Shaping a nanobody against Thermoflavifilum Ap4A hydrolase

A patch of nonpolar side chains mixed with charged and polar ones sets a binder two tasks: to cover the greasy surface closely, and to leave the polar groups with water or a hydrogen-bond partner. This site on the diadenosine tetraphosphate (Ap4A) hydrolase from Thermoflavifilum spreads that problem mostly across loops and helices. Nothing here comes from measurement; every structure and outcome is a prediction.

Target sequence: MCPFCKKKPEDYFAESQHFAAIYNLAPIVPGHSLVIPKQHVESLFDLPDEAFVEMMKFSKRIMKFLCDYFHTNAFDWAIQEKPPAGQSVAHLHLHLIPRYENDLPLPGDWYVQMVASEKQQIDVHMRARLSEEALQQMTERLKQAAAAYFTSN

Starting nanobody: QVQLVESGGGSVQAGGSLRLSCAASGRTSDLFYMAWFRQAPGKERENVAVIVWVPVMTYYAESVKGRFTISRDNAKNTVYLQMNSLKPEDTAVYYCAASEEPIVGRMKESEVTYWGQGTQVTVSS

Co-folded model of the target and the binder:
């Protein structure tokens, strides 16, 4: 059962017609979020071009919001397509990772942390997962902030 | 709306250890991070340690790295400062601090939303 397909509108902090922004259950830094298609799409290559454009425009808006909310202008993006690239959930997801001064030992260390984060999406017993309460609280904070942020546009 | 109550201060000889606690009550769901500050006599209040918890990340003043550890008990809304290898220059009033601002990293006094009343730590030679 795909954990991203179980997500409902109350679990999104923002959405477009076909995509949703959700807070990562196992974030590597504050603000580590995912953009996912609302329908089960496994591969980037299964997106029609117009949906891909929507995804990129939406993700850019979400990234700007996250940067403003967390007071940074640095970030990493990644799609891990298929298990050899480190994907653990077969549902297309774009990682949006805000970055901060001294957040990790080296700038490139985010990749190792992201691979560990991916494994925690499917294992409820791993220590680095947020509790349901913490995830819900962070989601609600971001939802309220995003609503204000995008309404002012 | 949020009250912070510190405990665990006291007197200890150099090289000793103390553990400070800060219990938060009220609308704690509004908090983004908690921190410890200290103020030695005649000096400005300085940030000692910060903890953020979605995910857990910690930051320390250089003067205390390796000796102090900040931690949090989510179930009790309590933050601790474990202070080891204490030195006379660690003598200060220690203040618990909390903020609703989602700023990641070391904390400035101006970013603090709530303060505790402070607890004295005295380290004698």
């Amino acid at each position: 059962m795909c954990p991203f397909c179980k997500k409902k509108p109350e679990d999104y902090f923002a959405e477009s017609q076909h995509f949703a922004a959700i807070y990562n259950l196992a974030p590597i830094v504050p603000g580590h979020s995912l953009v996912i298609p609302k329908q089960h799409v496994e591969s980037l290559f299964d997106l029609p071009d117009e949906a891909f454009v929507e995804m990129m425009k939406f993700s850019k808006r979400i990234m700007k919001f996250l940067c403003d909310y967390f007071h940074t202008n640095a970030f990493d993006w990644a799609i891990q397509e298929k298990p050899p690239a480190g994907q653990s959930v077969a549902h297309l997801h774009l990682h949006l990772i805000p970055r901060y001064e001294n957040d990790l030992p080296l700038p490139g260390d985010w990749y190792v942390q992201m691979v560990a984060s991916e494994k925690q999406q499917i294992d409820v017993h791993m220590r680095a997962r947020l509790s349901e309460e913490a995830l819900q609280q962070m989601t609600e904070r971001l939802k309220q902030a995003a609503a204000a942020y995008f309404t002012s546009n | 709306q949020v009250q912070l109550v510190e405990s665990g201060g006291g007197s200890v000889q150099a090289g000793g250890s103390l553990r400070l606690s800060c219990a938060a009550s009220g609308r704690t769901s509004d908090l983004f991070y908690m921190a410890w500050f200290r103020q030695a006599p005649g000096k400005e209040r300085e940030n000692v340690a910060v903890i953020v918890w979605v995910p857990v990340m910690t930051y320390y003043a250089e003067s205390v790295k390796g000796r102090f550890t900040i931690s949090r008990d989510n179930a009790k809304n309590t933050v601790y400062l474990q202070m080891n290898s204490l030195k006379p220059e660690d003598t200060a009033v220690y203040y618990c601090a909390a903020s609703e601002e989602p700023i990641v990293g070391r904390m400035k006094e101006s970013e603090v939303t709530y303060w505790g009343q402070g607890t004295q730590v005295t380290v004698s030679s």

Residues are numbered sequentially along each chain, without an antibody numbering scheme. At the start, the binder's F32 in CDR1, P55 and M57 in CDR2, and V104 in CDR3 gather around target P30. Binder backbone hydrogen-bonds to target Y23 and R141. Each mutant is compared with the baseline, the best design so far.

The first mutant, V54→D/P102→I, leaves predicted affinity about the same, so neither change is kept. In CDR2, aspartate preserves valine's backbone hydrogen bond to target Y23 and its contact with L130, but loses target M138. In CDR3, isoleucine keeps proline's contact with target F70 but not Y69. Binder S29 gains a backbone hydrogen bond to target R141, which may offset the lost packing.

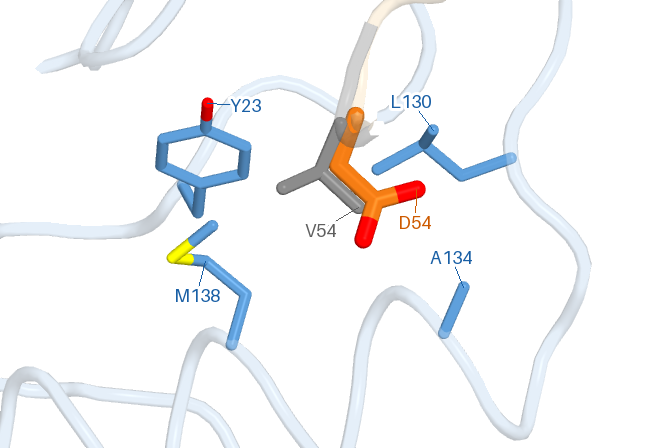
V54→D, with the old side chain gray, the new one orange, and target Y23, L130, A134 and M138 blue. Dashes in these pictures mark polar contacts in a single prediction; the text follows the consensus of the predictions, so the two can differ.

With M57→R, computed binding goes down sharply. The CDR2 methionine lies against target loop residues V29, P30 and D103, whereas the mutant cannot be placed reliably. Arginine might seem a partner for that aspartate, but its charge probably suits the valine and proline poorly.

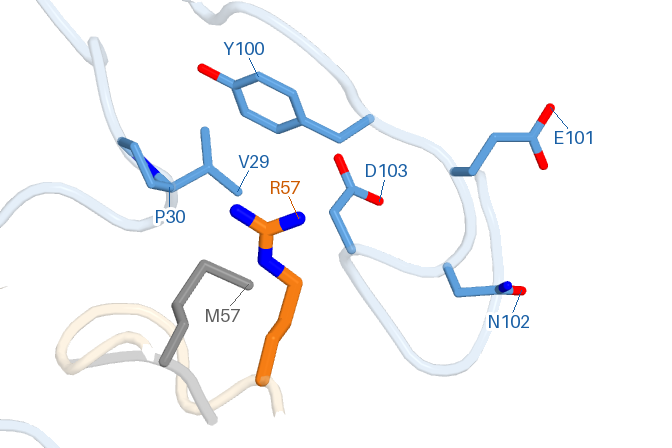
M57→R beside target V29, P30 and Y100 through D103.

F32→Y makes a far poorer predicted binder. The CDR1 phenylalanine sits among target P30, F70 and R141. Tyrosine adds only a hydroxyl, yet no dependable complex emerges, suggesting that this spot lacks either room or a partner for it.

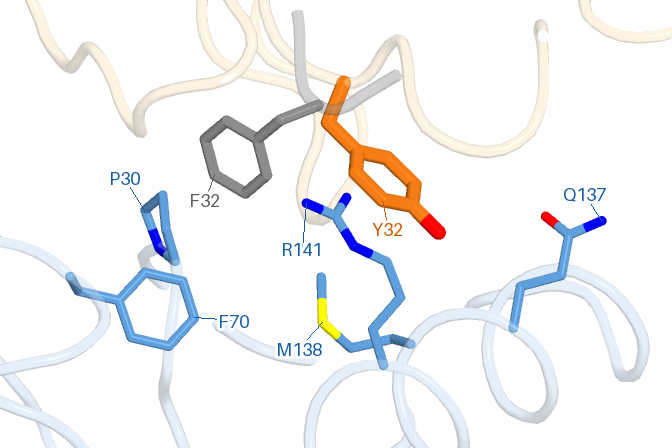
F32→Y among target P30, F70, M138 and R141.

The pair P55→L/P102→S underperforms badly in silico. Binder P55 normally meets target P27, V29 and P30, while binder P102 rests on the helical target residues Y69 and F70. The mutant's placement is uncertain. Losing both prolines could loosen CDR2 and CDR3, but this pair cannot apportion the blame.

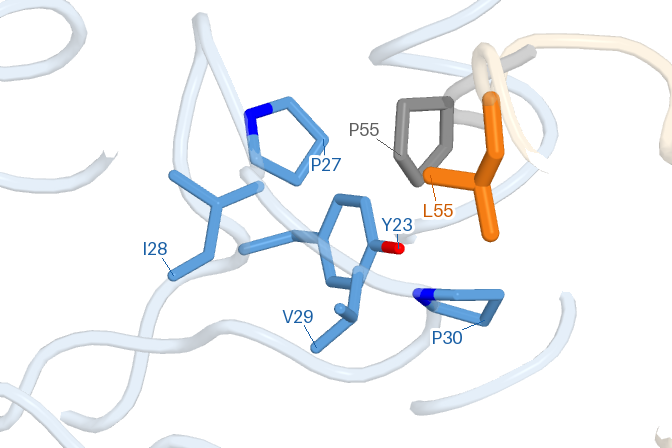
P55→L laid onto the earlier design's pose, near target Y23 and P27 through P30.

Predicted affinity decreases with P102→L/V104→I. Both changes enlarge CDR3 side chains, one facing target Y69 and F70, the other target P30 and Y100. Extra bulk may spoil the fit, although the model is too uncertain to show new contacts.

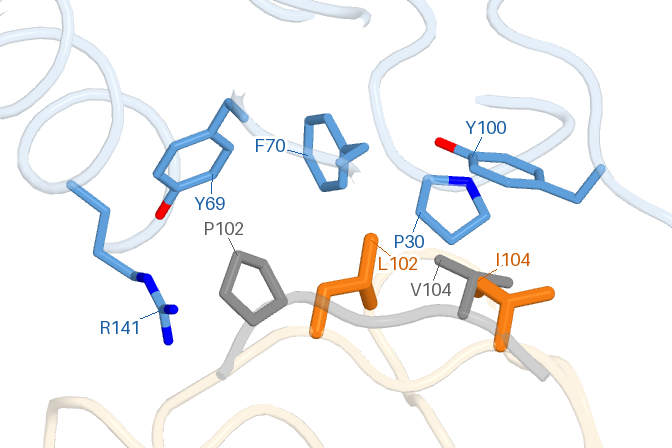
P102→L and V104→I on the earlier design's pose, with target P30, Y69, F70 and Y100.

S29→D sends computed binding far down. This CDR1 serine only grazes target Q137 and R141, and the aspartate version finds no convincing binding position. Such light contacts do not explain so large a loss.

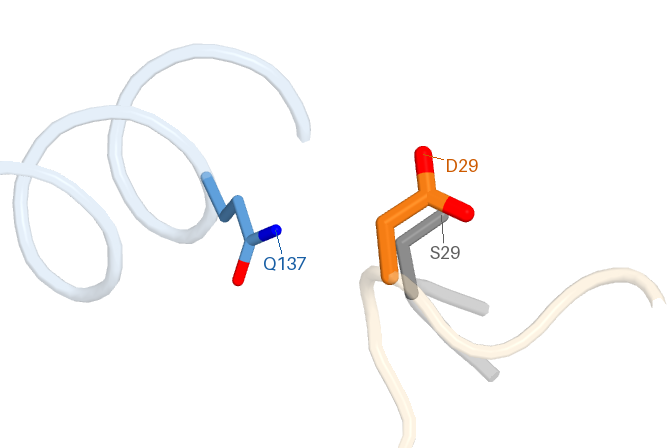
S29→D near target Q137.

M57→K/P102→L is a much poorer predicted binder. Lysine brings a charge to where methionine met target V29, P30 and D103, and leucine replaces the proline against target Y69 and F70. No trustworthy arrangement results. The outcome echoes arginine at binder position 57, but either change could be responsible.

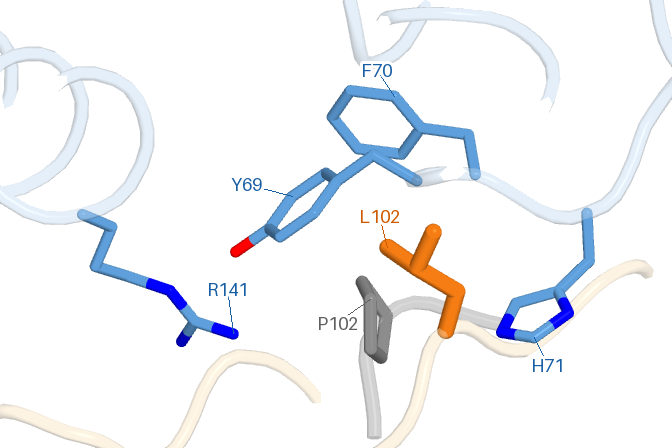
P102→L overlaid on the earlier design's pose, beside target Y69, F70, H71 and R141.

With S29→N, predicted affinity decreases. Where serine hardly reached target Q137, asparagine lies against it and forms a hydrogen bond, so the contacts alone do not account for the loss. A new hydrogen bond need not repay the cost of displacing water. Since aspartate also fares poorly, the small serine may simply suit this loop better.

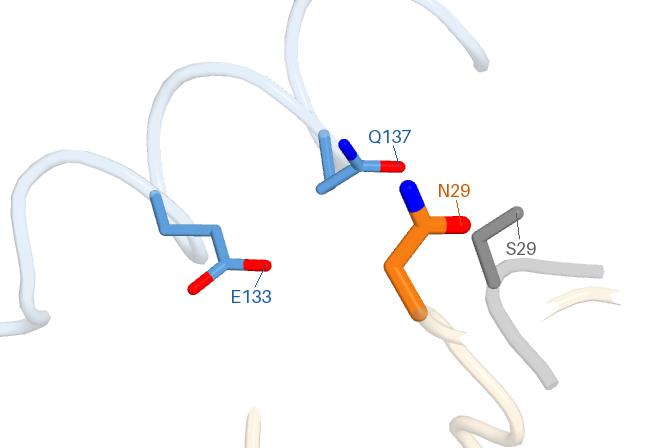
S29→N with target E133 and Q137.

Computed binding goes down steeply for F32→M/E100→D. The binder gives up the aromatic ring among target P30, F70 and R141, and shortens the CDR3 residue whose backbone bonds to that arginine. Neither new residue can be located with confidence. Losing the ring is a plausible cause, but the effects are not separated.

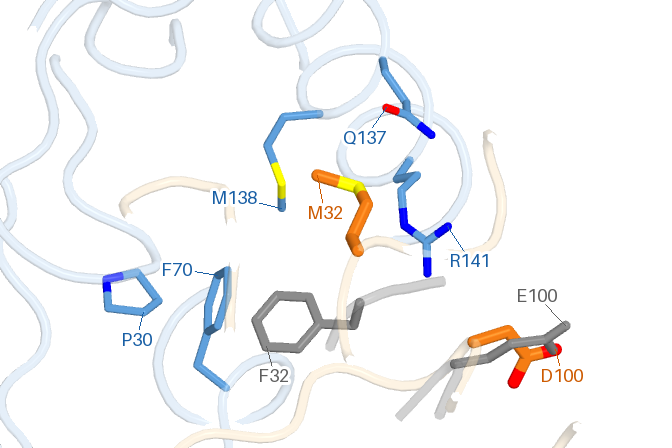
F32→M and E100→D with target P30, F70, M138 and R141.

P55→L alone greatly underperforms in silico. Proline's fit against target P27, V29 and P30 gives way to an ill-defined complex, so this change is damaging even without serine at binder position 102. The compact ring and its restricted backbone probably matter more than hydrophobicity alone. The starting design remains the baseline.

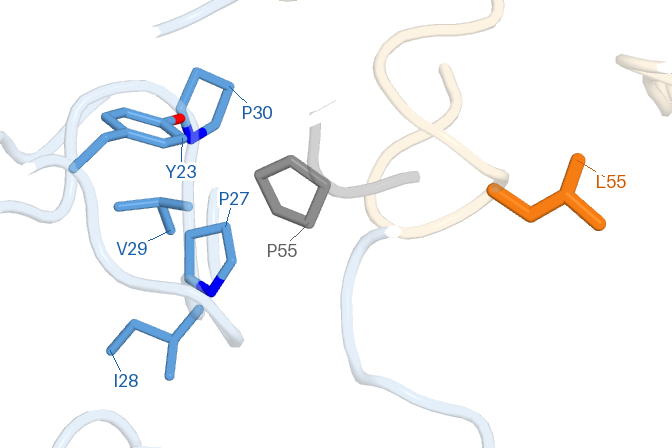
P55→L superimposed on the earlier design's pose, with target Y23 and P27 through P30.

With M107→I, predicted affinity increases, and this mutant becomes the baseline. Neither residue at this CDR3 position touches the target consistently. Elsewhere, binder L31 loses its backbone hydrogen bond to target R141, and binder I103 loses contact with target H71. These losses do not explain the gain; perhaps the branched isoleucine helps settle the loop.

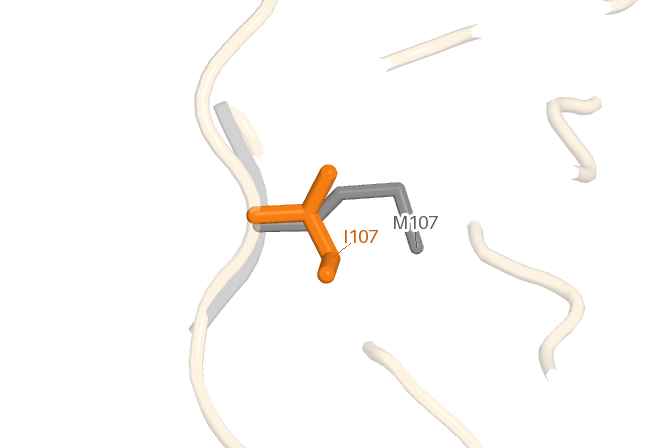
M107→I, with no target residue close enough to draw.

On that baseline, F32→L is a far poorer predicted binder. Phenylalanine here touches target F70 and R141, while leucine reaches only the arginine. Binder E100 loses its backbone hydrogen bond to target R141, although binder S29 gains one and binder I103 regains target H71. Together with the tyrosine and methionine mutants, this suggests a preference for a flat ring without a polar tip.

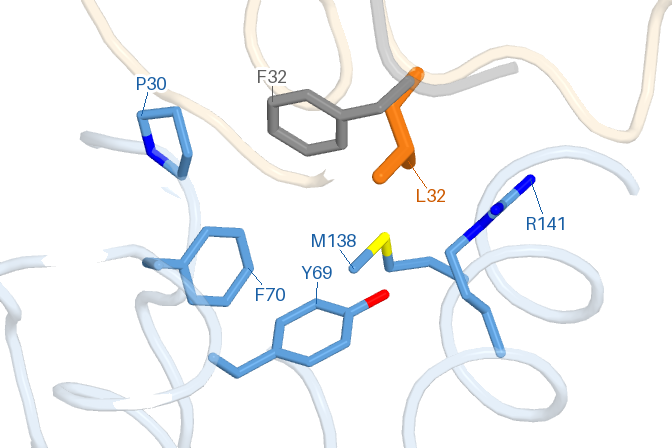
F32→L among target P30, Y69, F70, M138 and R141.

Y59→W outperforms the baseline in silico and is carried forward. The CDR2 tyrosine just brushes target N102, and tryptophan makes no lasting contact with the target. The larger ring might improve packing within the nanobody, but the interface offers no clear explanation.

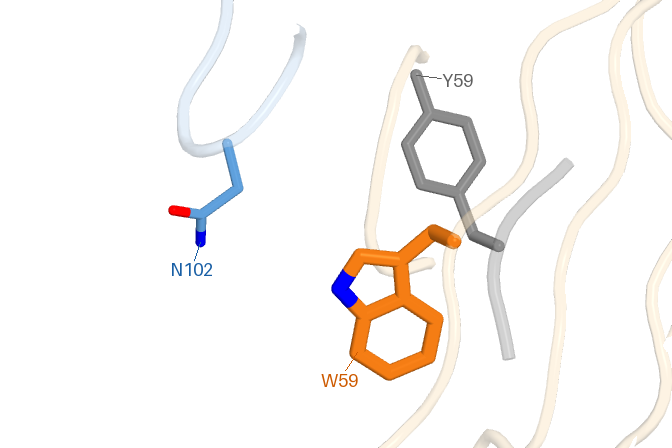
Y59→W near target N102.

For P102→L by itself, predicted affinity decreases greatly. Leucine keeps target F70 but trades target Y69 for P30. Binder F32 shifts from target F70 to M138, and binder V54 loses target L130 and M138. Leucine's shape seems to disturb packing across the interface. Proline may not be indispensable, however, since isoleucine was tolerated alongside V54→D.

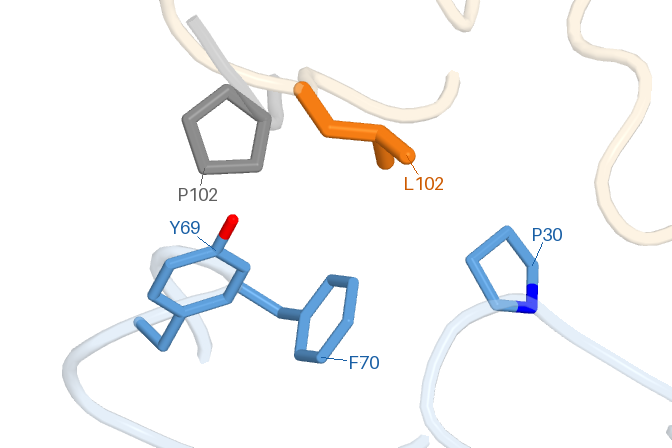
P102→L beside target P30, Y69 and F70.

Computed binding goes up with V54→A/R106→M, and both changes join the baseline. Alanine retains the backbone hydrogen bond to target Y23 and the contact with L130, while giving up target M138. Neither arginine nor methionine at CDR3 position 106 holds a steady contact. Binder W59 now hydrogen-bonds to the backbone of target N102, perhaps because CDR2 sits differently. Neither change can take the credit alone.

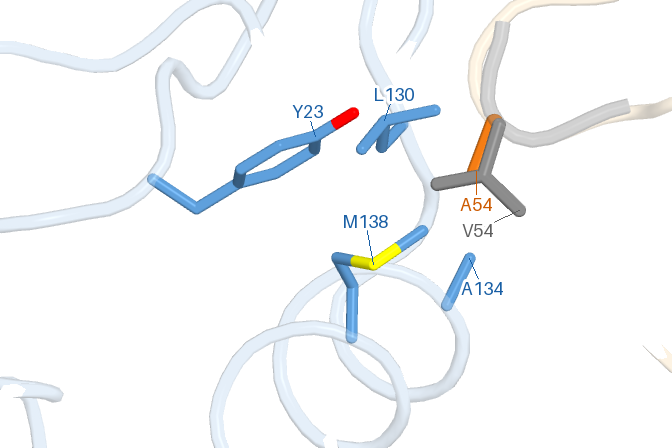
V54→A with target Y23, L130, A134 and M138.

P55→M underperforms by a wide margin in silico and is dropped. Proline in this baseline touches target P27, I28, V29 and P30, and methionine keeps all but I28. Its binder neighbor A54 loses both the hydrogen bond to target Y23 and the contact with L130. Binder S29 gains a backbone hydrogen bond to target Q137, and binder V52 and W59 reach target P30 and D103, respectively, without making up the loss. As the leucine mutants also suggest, proline probably holds this part of CDR2 in shape.

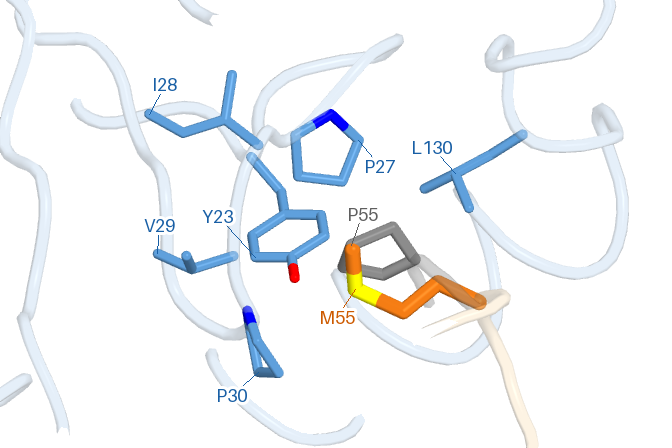
P55→M beside target Y23, P27 through P30, and L130.

The best design overall carries V54→A/Y59→W/R106→M/M107→I. It is a far better predicted binder than the start, and its interface is modelled with confidence.

Final sequence: QVQLVESGGGSVQAGGSLRLSCAASGRTSDLFYMAWFRQAPGKERENVAVIVWAPVMTWYAESVKGRFTISRDNAKNTVYLQMNSLKPEDTAVYYCAASEEPIVGMIKESEVTYWGQGTQVTVSS

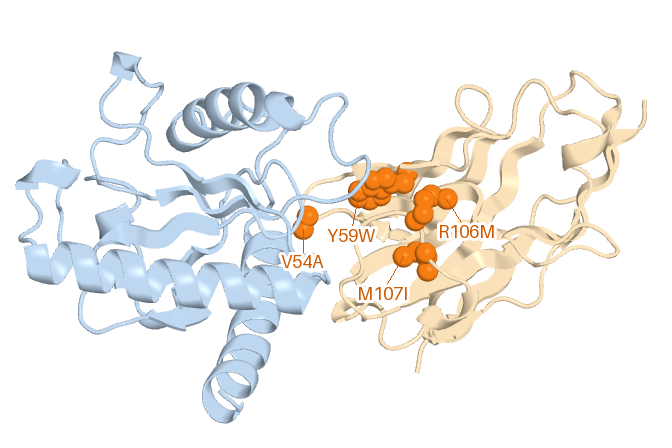
The final complex, with the target pale blue, the binder pale orange, and side chains that differ from the start as orange spheres.

For this target, the predictions favor a closely fitted nonpolar center. On the binder, that means phenylalanine at 32 against target F70 and R141, proline at 55 against target P27 through P30, and uncharged methionine at 57 against target V29, P30 and D103. In CDR3 they favor keeping proline at 102 on target Y69 and F70 and, less certainly, valine at 104 on target P30 and Y100.

Around this center, the backbones of binder D30 and E100 bond to target R141, and that of binder residue 54 bonds to target Y23, a job for which alanine is enough. The predictions also favor tryptophan at binder position 59 beside target N102 and, without steady target contact, isoleucine at 107 and methionine at 106, the latter tested only with alanine at 54. They disfavor positive charge at binder position 57, tyrosine or aliphatic replacements at 32, longer side chains at 55, leucine at 102, and aspartate or asparagine at 29.